A glutamate on a surface loop of arsenate reductase from Rhodobacterales sits within a cluster of arginines supplied by the starting antibody Fv. Around it lie further acidic side chains and a patch of nonpolar helix surface.

Target: MLIYGLKNCDTCRKAMRSLPDAKLIDVRADGVPVDVMGQAFNTFGDALVNKRSTTWRALTESQRAEDTLELLSEHPALMKRPLIACNDKVFLGWNNEIEADIKALS

Starting Fv: VH: EVQLVESGGDLVKPGGSLKLSCAASRFTLDKRAMSWVRQTPDKRLEWVATIRSRWSLIYYPDSVKGRFTISRDNAKNTLYLQMSSLRSEDTAMYYCARSRFSAMAYWGQGTSVTVSS VL: DVVMTQTPLSLPVSLGDQASISCRSSQSLYKGDGILYLHWYLQKPGQSPKVLMYKVSNRASGVSDRFSGSGSGTDFTLKISRVEAEDLGVYFCSQSLEPPYTFGAGTKLELK

Predicted starting complex, target first:
Amino acid sequence: MLIYGLKNCDTCRKAMRSLPDAKLIDVRADGVPVDVMGQAFNTFGDALVNKRSTTWRALTESQRAEDTLELLSEHPALMKRPLIACNDKVFLGWNNEIEADIKALS
Amino acid sequence: EVQLVESGGDLVKPGGSLKLSCAASRFTLDKRAMSWVRQTPDKRLEWVATIRSRWSLIYYPDSVKGRFTISRDNAKNTLYLQMSSLRSEDTAMYYCARSRFSAMAYWGQGTSVTVSS
Amino acid sequence: DVVMTQTPLSLPVSLGDQASISCRSSQSLYKGDGILYLHWYLQKPGQSPKVLMYKVSNRASGVSDRFSGSGSGTDFTLKISRVEAEDLGVYFCSQSLEPPYTFGAGTKLELK
Repeated sequence: MLIYGLKNCDTCRKAMRSLPDAKLIDVRADGVPVDVMGQAFNTFGDALVNKRSTTWRALTESQRAEDTLELLSEHPALMKRPLIACNDKVFLGWNNEIEADIKALS
Repeated sequence: EVQLVESGGDLVKPGGSLKLSCAASRFTLDKRAMSWVRQTPDKRLEWVATIRSRWSLIYYPDSVKGRFTISRDNAKNTLYLQMSSLRSEDTAMYYCARSRFSAMAYWGQGTSVTVSS
Repeated sequence: DVVMTQTPLSLPVSLGDQASISCRSSQSLYKGDGILYLHWYLQKPGQSPKVLMYKVSNRASGVSDRFSGSGSGTDFTLKISRVEAEDLGVYFCSQSLEPPYTFGAGTKLELK
């Protein structure tokens, strides 16, 4: 089980505490594998992009118009986090419902 | 101004192969979401292929999957569509397009493919 | 597959008329982020298609404010407040929610 996020992300830390077998992958340092990113995009689409982030606000209008997968490859910190990969499924964010769903898979 | 110029359209027999090119200018297509869309003789538009991101995530409809291959050559700034096992229903005007805002924002002028005995 | 149904297929008008084109999808185009993945294209005679509206209501660069888009769920409308000669051609709606990406059959806007 892999958690894609940032080391300084509070929701990522909450997920890690609840999922002791999970490993955190820092998306700035290590990125997201192309197959995981493809699955996430097929599931969540443009909802993967954190448009409330300072990274988003620093982009030009031309940059913001580009494809979601292009944006996330160039600016990994734009990805909403955590992105959790478990048993060929992906989950975005952390709440009681996501926690219950993930624990039901194991 | 983004420009896309398709070429390589021809008359081919059923079962034949053809490679279409789309030369891009005034932008680098390297990491862009690029698509092929065809317009059949009845004027309907049909999506054919999309390539996304630097790592080339690729999508096809079932109608062409296994017969068509989208690719790009970043050194030549050119998108390709390799078509094989061509059928009469593949007869169309083929456009390349660049996506922005999840829409196909820029289109070329098209190249004509006719599949006939 | 998401089926896109346009009505009417032909829309004869006089210059200065208001025009309205309908597009209906076989399933909701909402992806859970408040965005509807419905787009409009115009193909003028002898030209390739061009994007006109993206994500329902956003005009593409250079598109007149005479064009407006609206809709929700499965029902979408493109309106032209005052038809001009440059507006004549075929209008296509499309969805980008999920592959296979699909288009409506087109609506031909033409002079009476």

All structures and effects on binding described here come from computation, not measurement. Antibody residues carry H: or L: for the heavy or light chain, target residues have no prefix, and numbering is sequential along each chain. The glutamate is E66. Each candidate is compared with the baseline, the best design so far.

L:D33N is predicted to impair binding. The CDR-L1 aspartate rests on A47 and hydrogen-bonds to its backbone, whereas the asparagine variant cannot be placed reliably on the target. The two side chains are similar in shape, which suggests that the carboxylate matters.

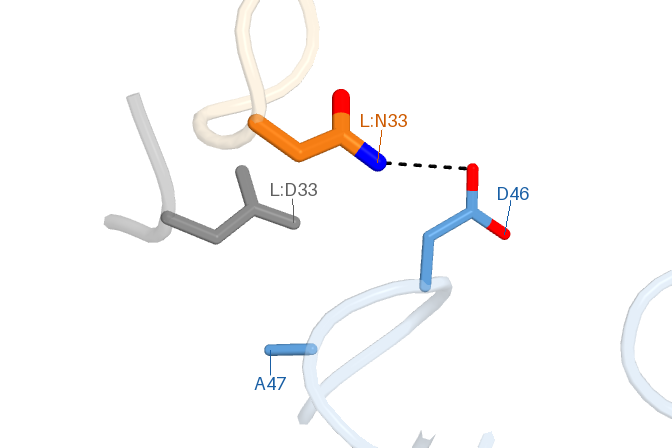
L:D33N near D46 and A47, with the old side chain gray, the new one orange and target residues blue. Throughout, dashed lines are the polar contacts of just the one model drawn; the text follows the consensus of the predictions, so the two can differ.

With L:D33K, predicted binding is reduced. Lysine might seem a natural partner for nearby D46, but no dependable pose emerges. Like asparagine, it removes the carboxylate, and the baseline keeps aspartate.

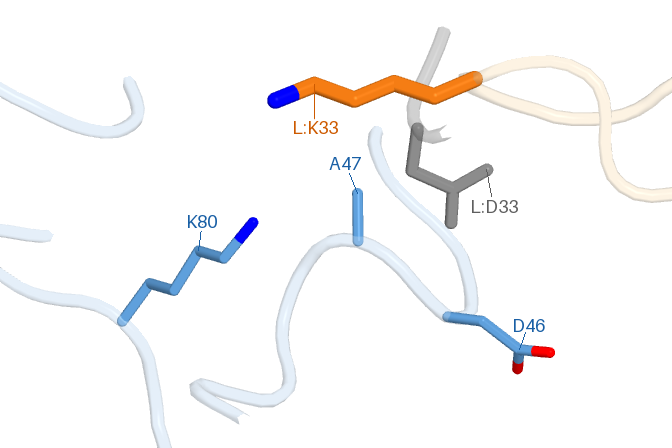
L:D33K with D46, A47 and K80.

L:I35V is computed to be favorable and becomes the baseline. This CDR-L1 isoleucine has no persistent target contact, and valine only grazes D46. Elsewhere, H:S99 gains a hydrogen bond to D67 while H:R52 leaves F41, so the benefit may be indirect.

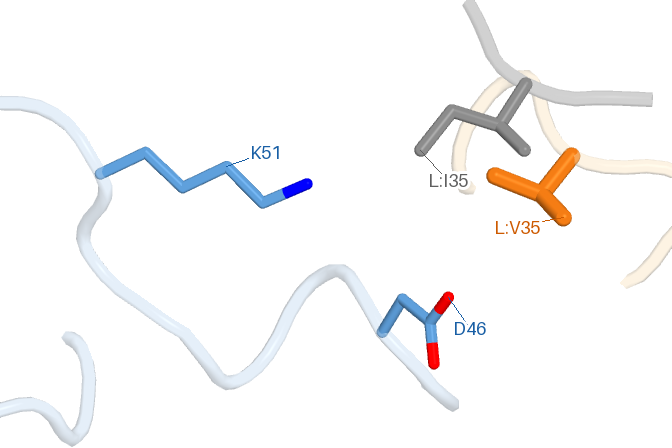
L:I35V with D46 and K51.

H:R52Y/H:R54G is expected to enhance affinity and is carried forward. In CDR-H2, tyrosine gives up arginine's salt bridges to D67 and E70 and lies against F41 and L69. Glycine replaces a side chain that merely brushes S73, and its backbone hydrogen-bonds to E70. H:W55 also gains contact with V32 and the L69 backbone. Closer nonpolar fit may outweigh the lost charge pairs, though neither swap can be credited alone.

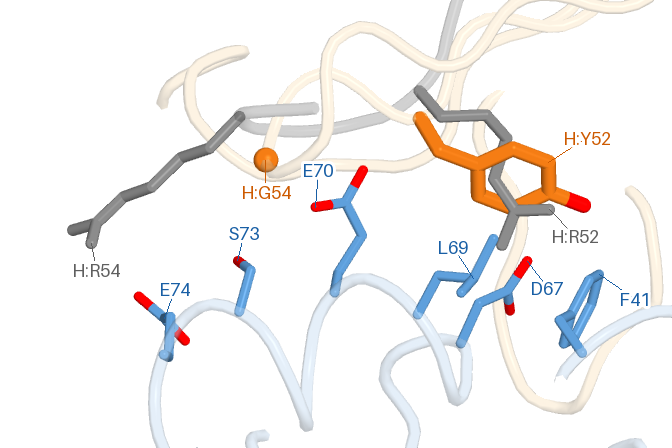
H:R52Y/H:R54G with F41, D67, L69, E70, S73 and E74.

L:L97T leaves predicted binding essentially unchanged. Neither side chain at this CDR-L3 position holds a contact with the target, and leucine stays.

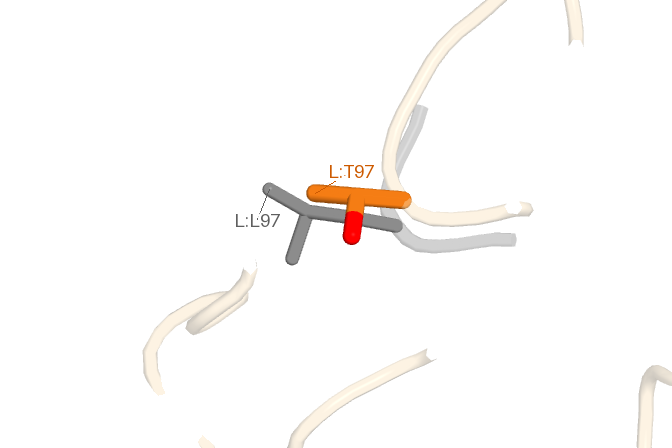
L:L97T, with no target residue near enough to draw.

H:Y52W/H:G54L is expected to hurt considerably. Tryptophan keeps F41 and L69 and adds D67, while leucine reaches S73. However, the backbone hydrogen bonds from positions H:53 and H:54 to E70 disappear. The added bulk may unseat the loop, but either swap could be responsible.

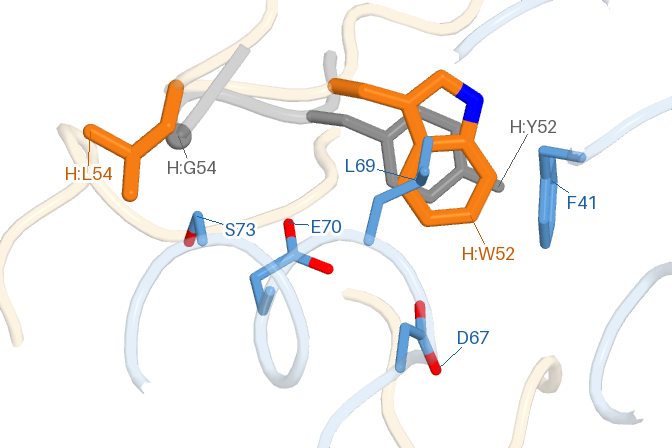
H:Y52W/H:G54L with F41, D67, L69, E70 and S73.

For H:Y59G, predicted binding is sharply reduced. The tyrosine hydrogen-bonds to N42, and without it the Fv finds no convincing placement. Glycine removes both ring and hydroxyl and may loosen CDR-H2, so the loss need not reflect that bond alone.

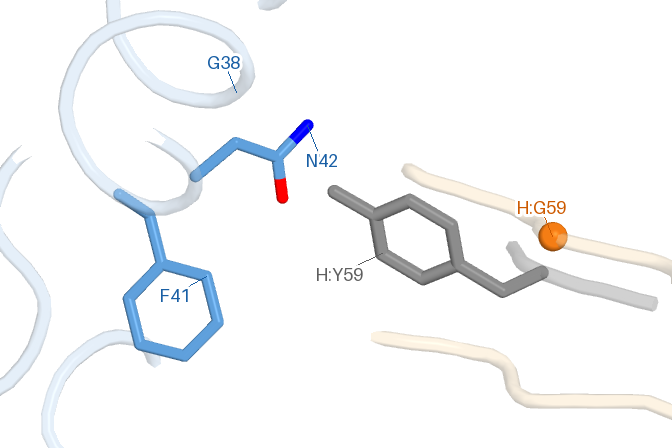
H:Y59G with G38, F41 and N42.

H:W55V is computed to be strongly unfavorable. Tryptophan spreads across V32, V34, M37, L69, L72 and S73 and hydrogen-bonds to the L69 backbone. Valine retains only the packing on L69 and S73, apparently too small to cover this largely nonpolar surface.

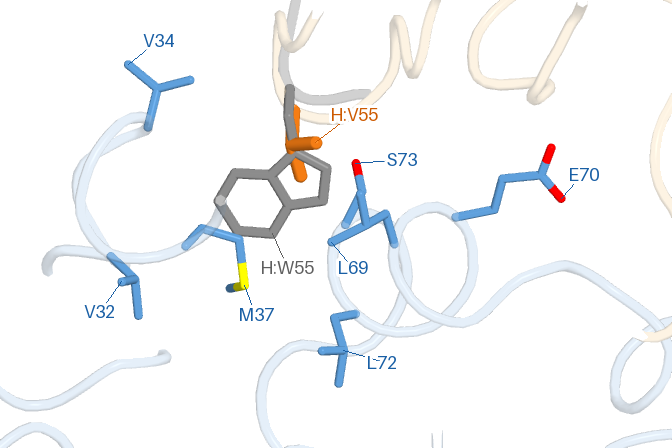
H:W55V with V32, V34, M37, L69, L72 and S73.

H:F101G/L:K31N is expected to reduce affinity. In CDR-H3, glycine preserves the backbone hydrogen bond with A65 and adds one to D67, but loses the ring's packing on A65. In CDR-L1, lysine lies on F44 and bonds to the backbone of F41 and N42, whereas the shorter asparagine only skims F44 through A47. Either loss could account for the result.

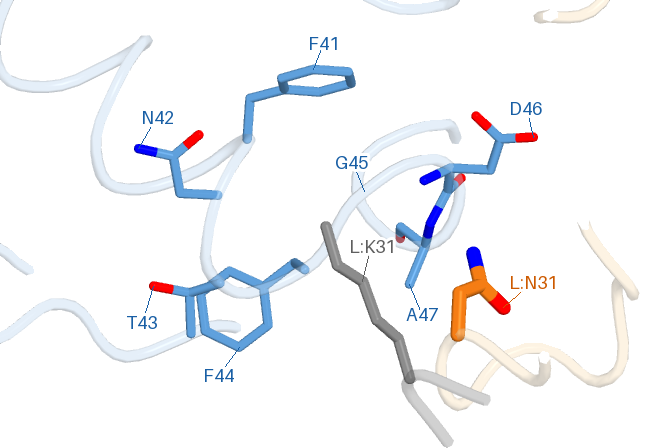
The L:K31N swap with target residues F41 through A47.

H:R98F/H:R100I is predicted to impair binding severely. Both CDR-H3 arginines form salt bridges with E66, and H:R100 also hydrogen-bonds to S62. Phenylalanine finds no lasting partner, isoleucine keeps only the packing on A65, and H:R32 loses its own bridge to E66. Stripping this glutamate of its positive partners is the likely cost.

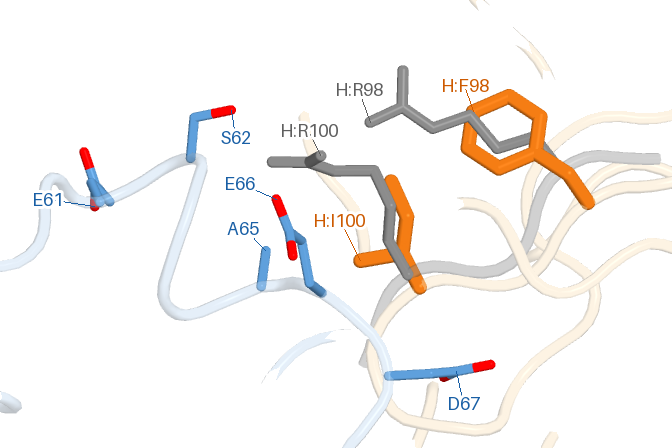
H:R98F/H:R100I with S62, A65, E66 and D67.

With H:L57D, predicted binding is greatly reduced. The CDR-H2 leucine sits against V34, while the aspartate variant yields no trustworthy pose. A carboxylate is costly to strip of water, and a valine surface offers it nothing in return.

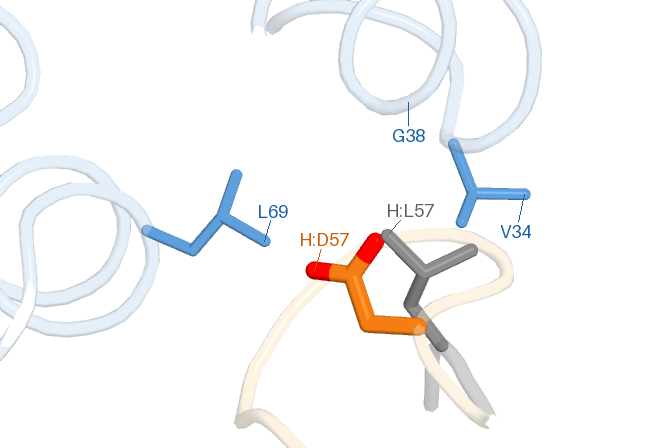
H:L57D overlaid on the earlier pose, with V34, G38 and L69.

H:W55M is expected to hurt. Methionine still reaches M37, L69, L72 and S73, but gives up V32, V34 and the hydrogen bond to the L69 backbone. The penalty is milder than with valine, consistent with a site that rewards broad coverage.

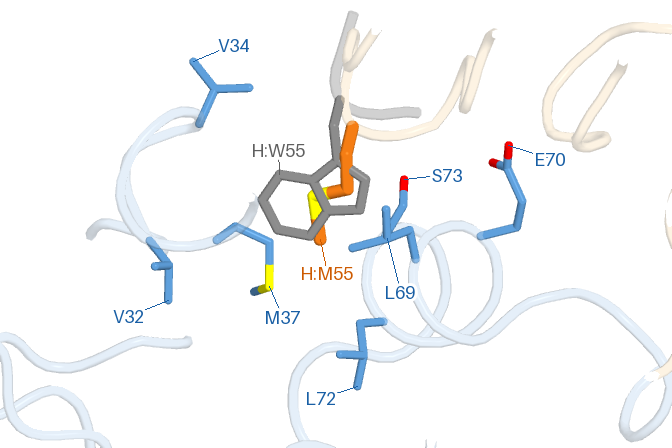
H:W55M with V32, V34, M37, L69, L72 and S73.

H:Y52T is computed to be highly unfavorable. Tyrosine spans F41 and L69, and with threonine the complex has no well-defined pose. A short side chain probably cannot reach this surface, although the earlier tryptophan-containing candidate cautions that size alone is no guarantee.

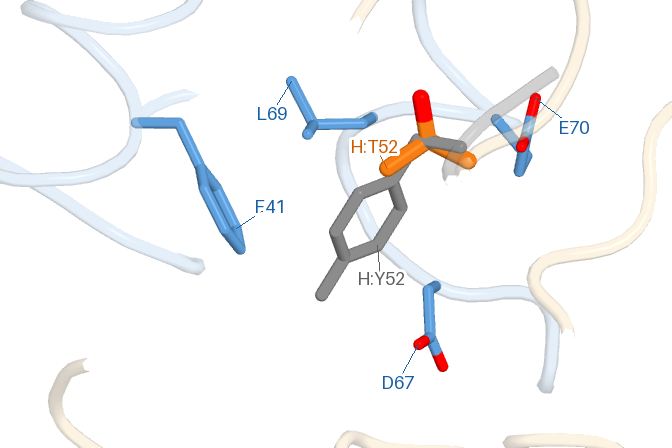
H:Y52T overlaid on the earlier pose, with F41, D67, L69 and E70.

Predicted binding is about the same after H:S99K. The CDR-H3 serine only grazes E66 and D67, whereas lysine lies against D67 and forms a salt bridge. The cost of desolvating and ordering the lysine may cancel that gain, and serine is retained.

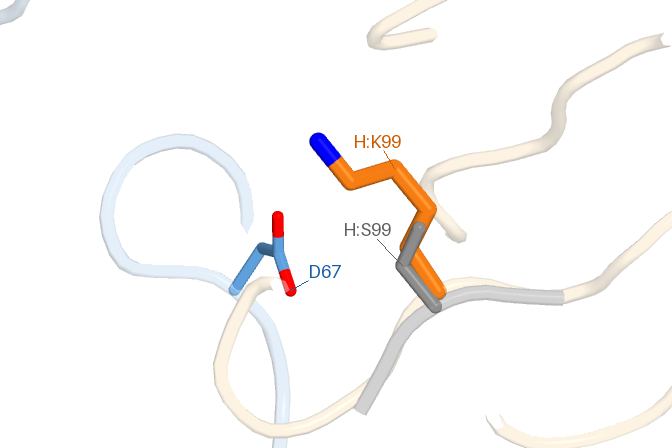
H:S99K with D67.

L:Y101F is computed to be roughly neutral. The CDR-L3 tyrosine makes only glancing contact with F41, and phenylalanine has no consistent contact. The hydroxyl seems to contribute little in this pose, and the baseline stands.

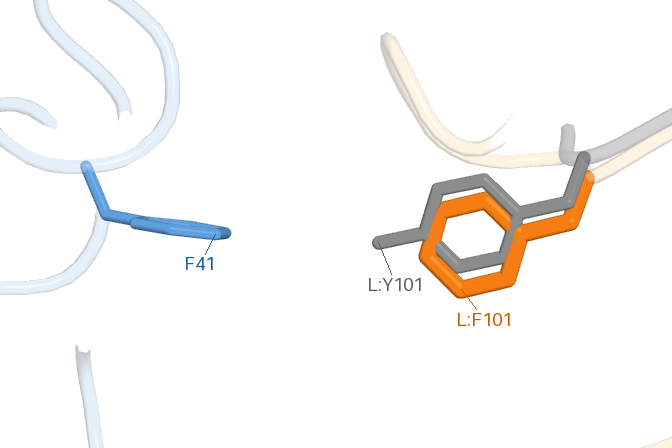
L:Y101F with F41.

L:P99L is predicted to improve binding and joins the baseline. Proline in CDR-L3 stays clear of the target, but leucine packs against F41 and its backbone hydrogen-bonds to N42. The pose also shifts: H:Y52 and the H:S53 side chain engage E70, while the H:G54 backbone trades E70 for S73. Both the new contacts and this repositioning may contribute.

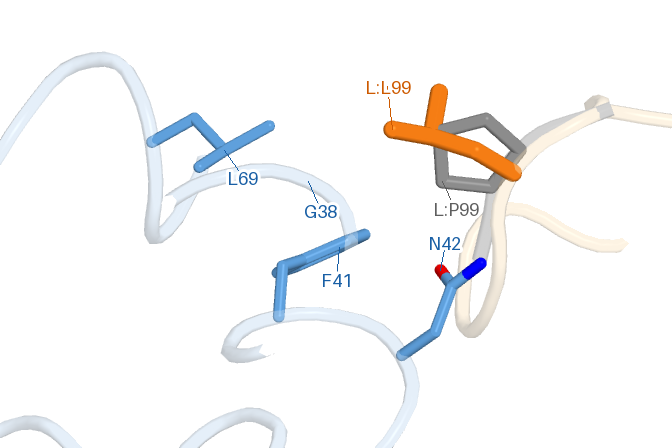
L:P99L with G38, F41, N42 and L69, the old binder overlaid on the new pose.

H:S56N is expected to help and is kept. Serine and asparagine alike only brush V34 from CDR-H2, so the contacts leave the gain unexplained.

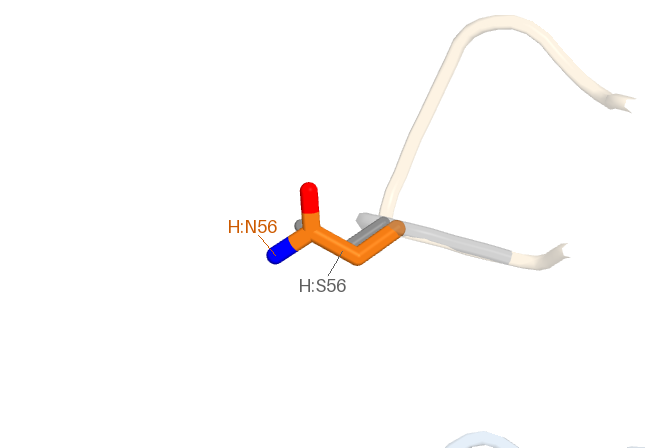
H:S56N, with no target residue close enough to show.

The best design overall combines L:I35V/H:R52Y/H:R54G/L:P99L/H:S56N. Its predicted binding is much improved over the start, and its interface is modelled with confidence.

Final Fv: VH: EVQLVESGGDLVKPGGSLKLSCAASRFTLDKRAMSWVRQTPDKRLEWVATIYSGWNLIYYPDSVKGRFTISRDNAKNTLYLQMSSLRSEDTAMYYCARSRFSAMAYWGQGTSVTVSS VL: DVVMTQTPLSLPVSLGDQASISCRSSQSLYKGDGVLYLHWYLQKPGQSPKVLMYKVSNRASGVSDRFSGSGSGTDFTLKISRVEAEDLGVYFCSQSLELPYTFGAGTKLELK

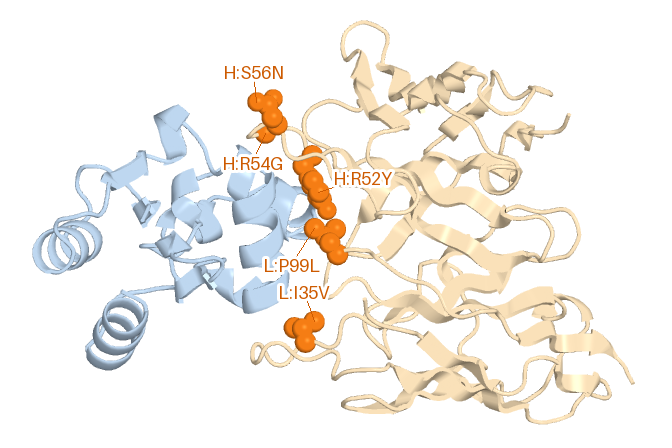
The final complex, with the target pale blue, the binder pale orange and side chains that differ from the start as orange spheres.

The predictions favor a binder that covers the target's nonpolar patch through CDR-H2. Tryptophan is preferred at H:55, where it finally spans V27, V32, M37, L72 and P76. Beside it, leucine at H:57 covers V34, M37 and L69, tyrosine at H:59 lies along V34 and G38, and tyrosine at H:52, introduced together with glycine at H:54, rests on L69 and E70. Leucine at L:99 extends the coverage to F41.

Around this patch, the predictions favor well-placed polar groups. E66 calls for positive partners, supplied in the final pose by H:R32 and H:R98, while H:S53 hydrogen-bonds to E70 and E74. H:F101 on A65 and L:K31 near N42 are worth keeping, though they were changed only together. Aspartate is preferred to asparagine or lysine at L:33, as tested in the starting design, even though it ends up near the like-charged D46.

The computed results argue against shrinking H:52, H:55 or H:59, placing an acid at H:57, enlarging H:52 and H:54 together, or making both H:98 and H:100 nonpolar. An extra salt bridge to D67 from H:99 brings no clear predicted gain.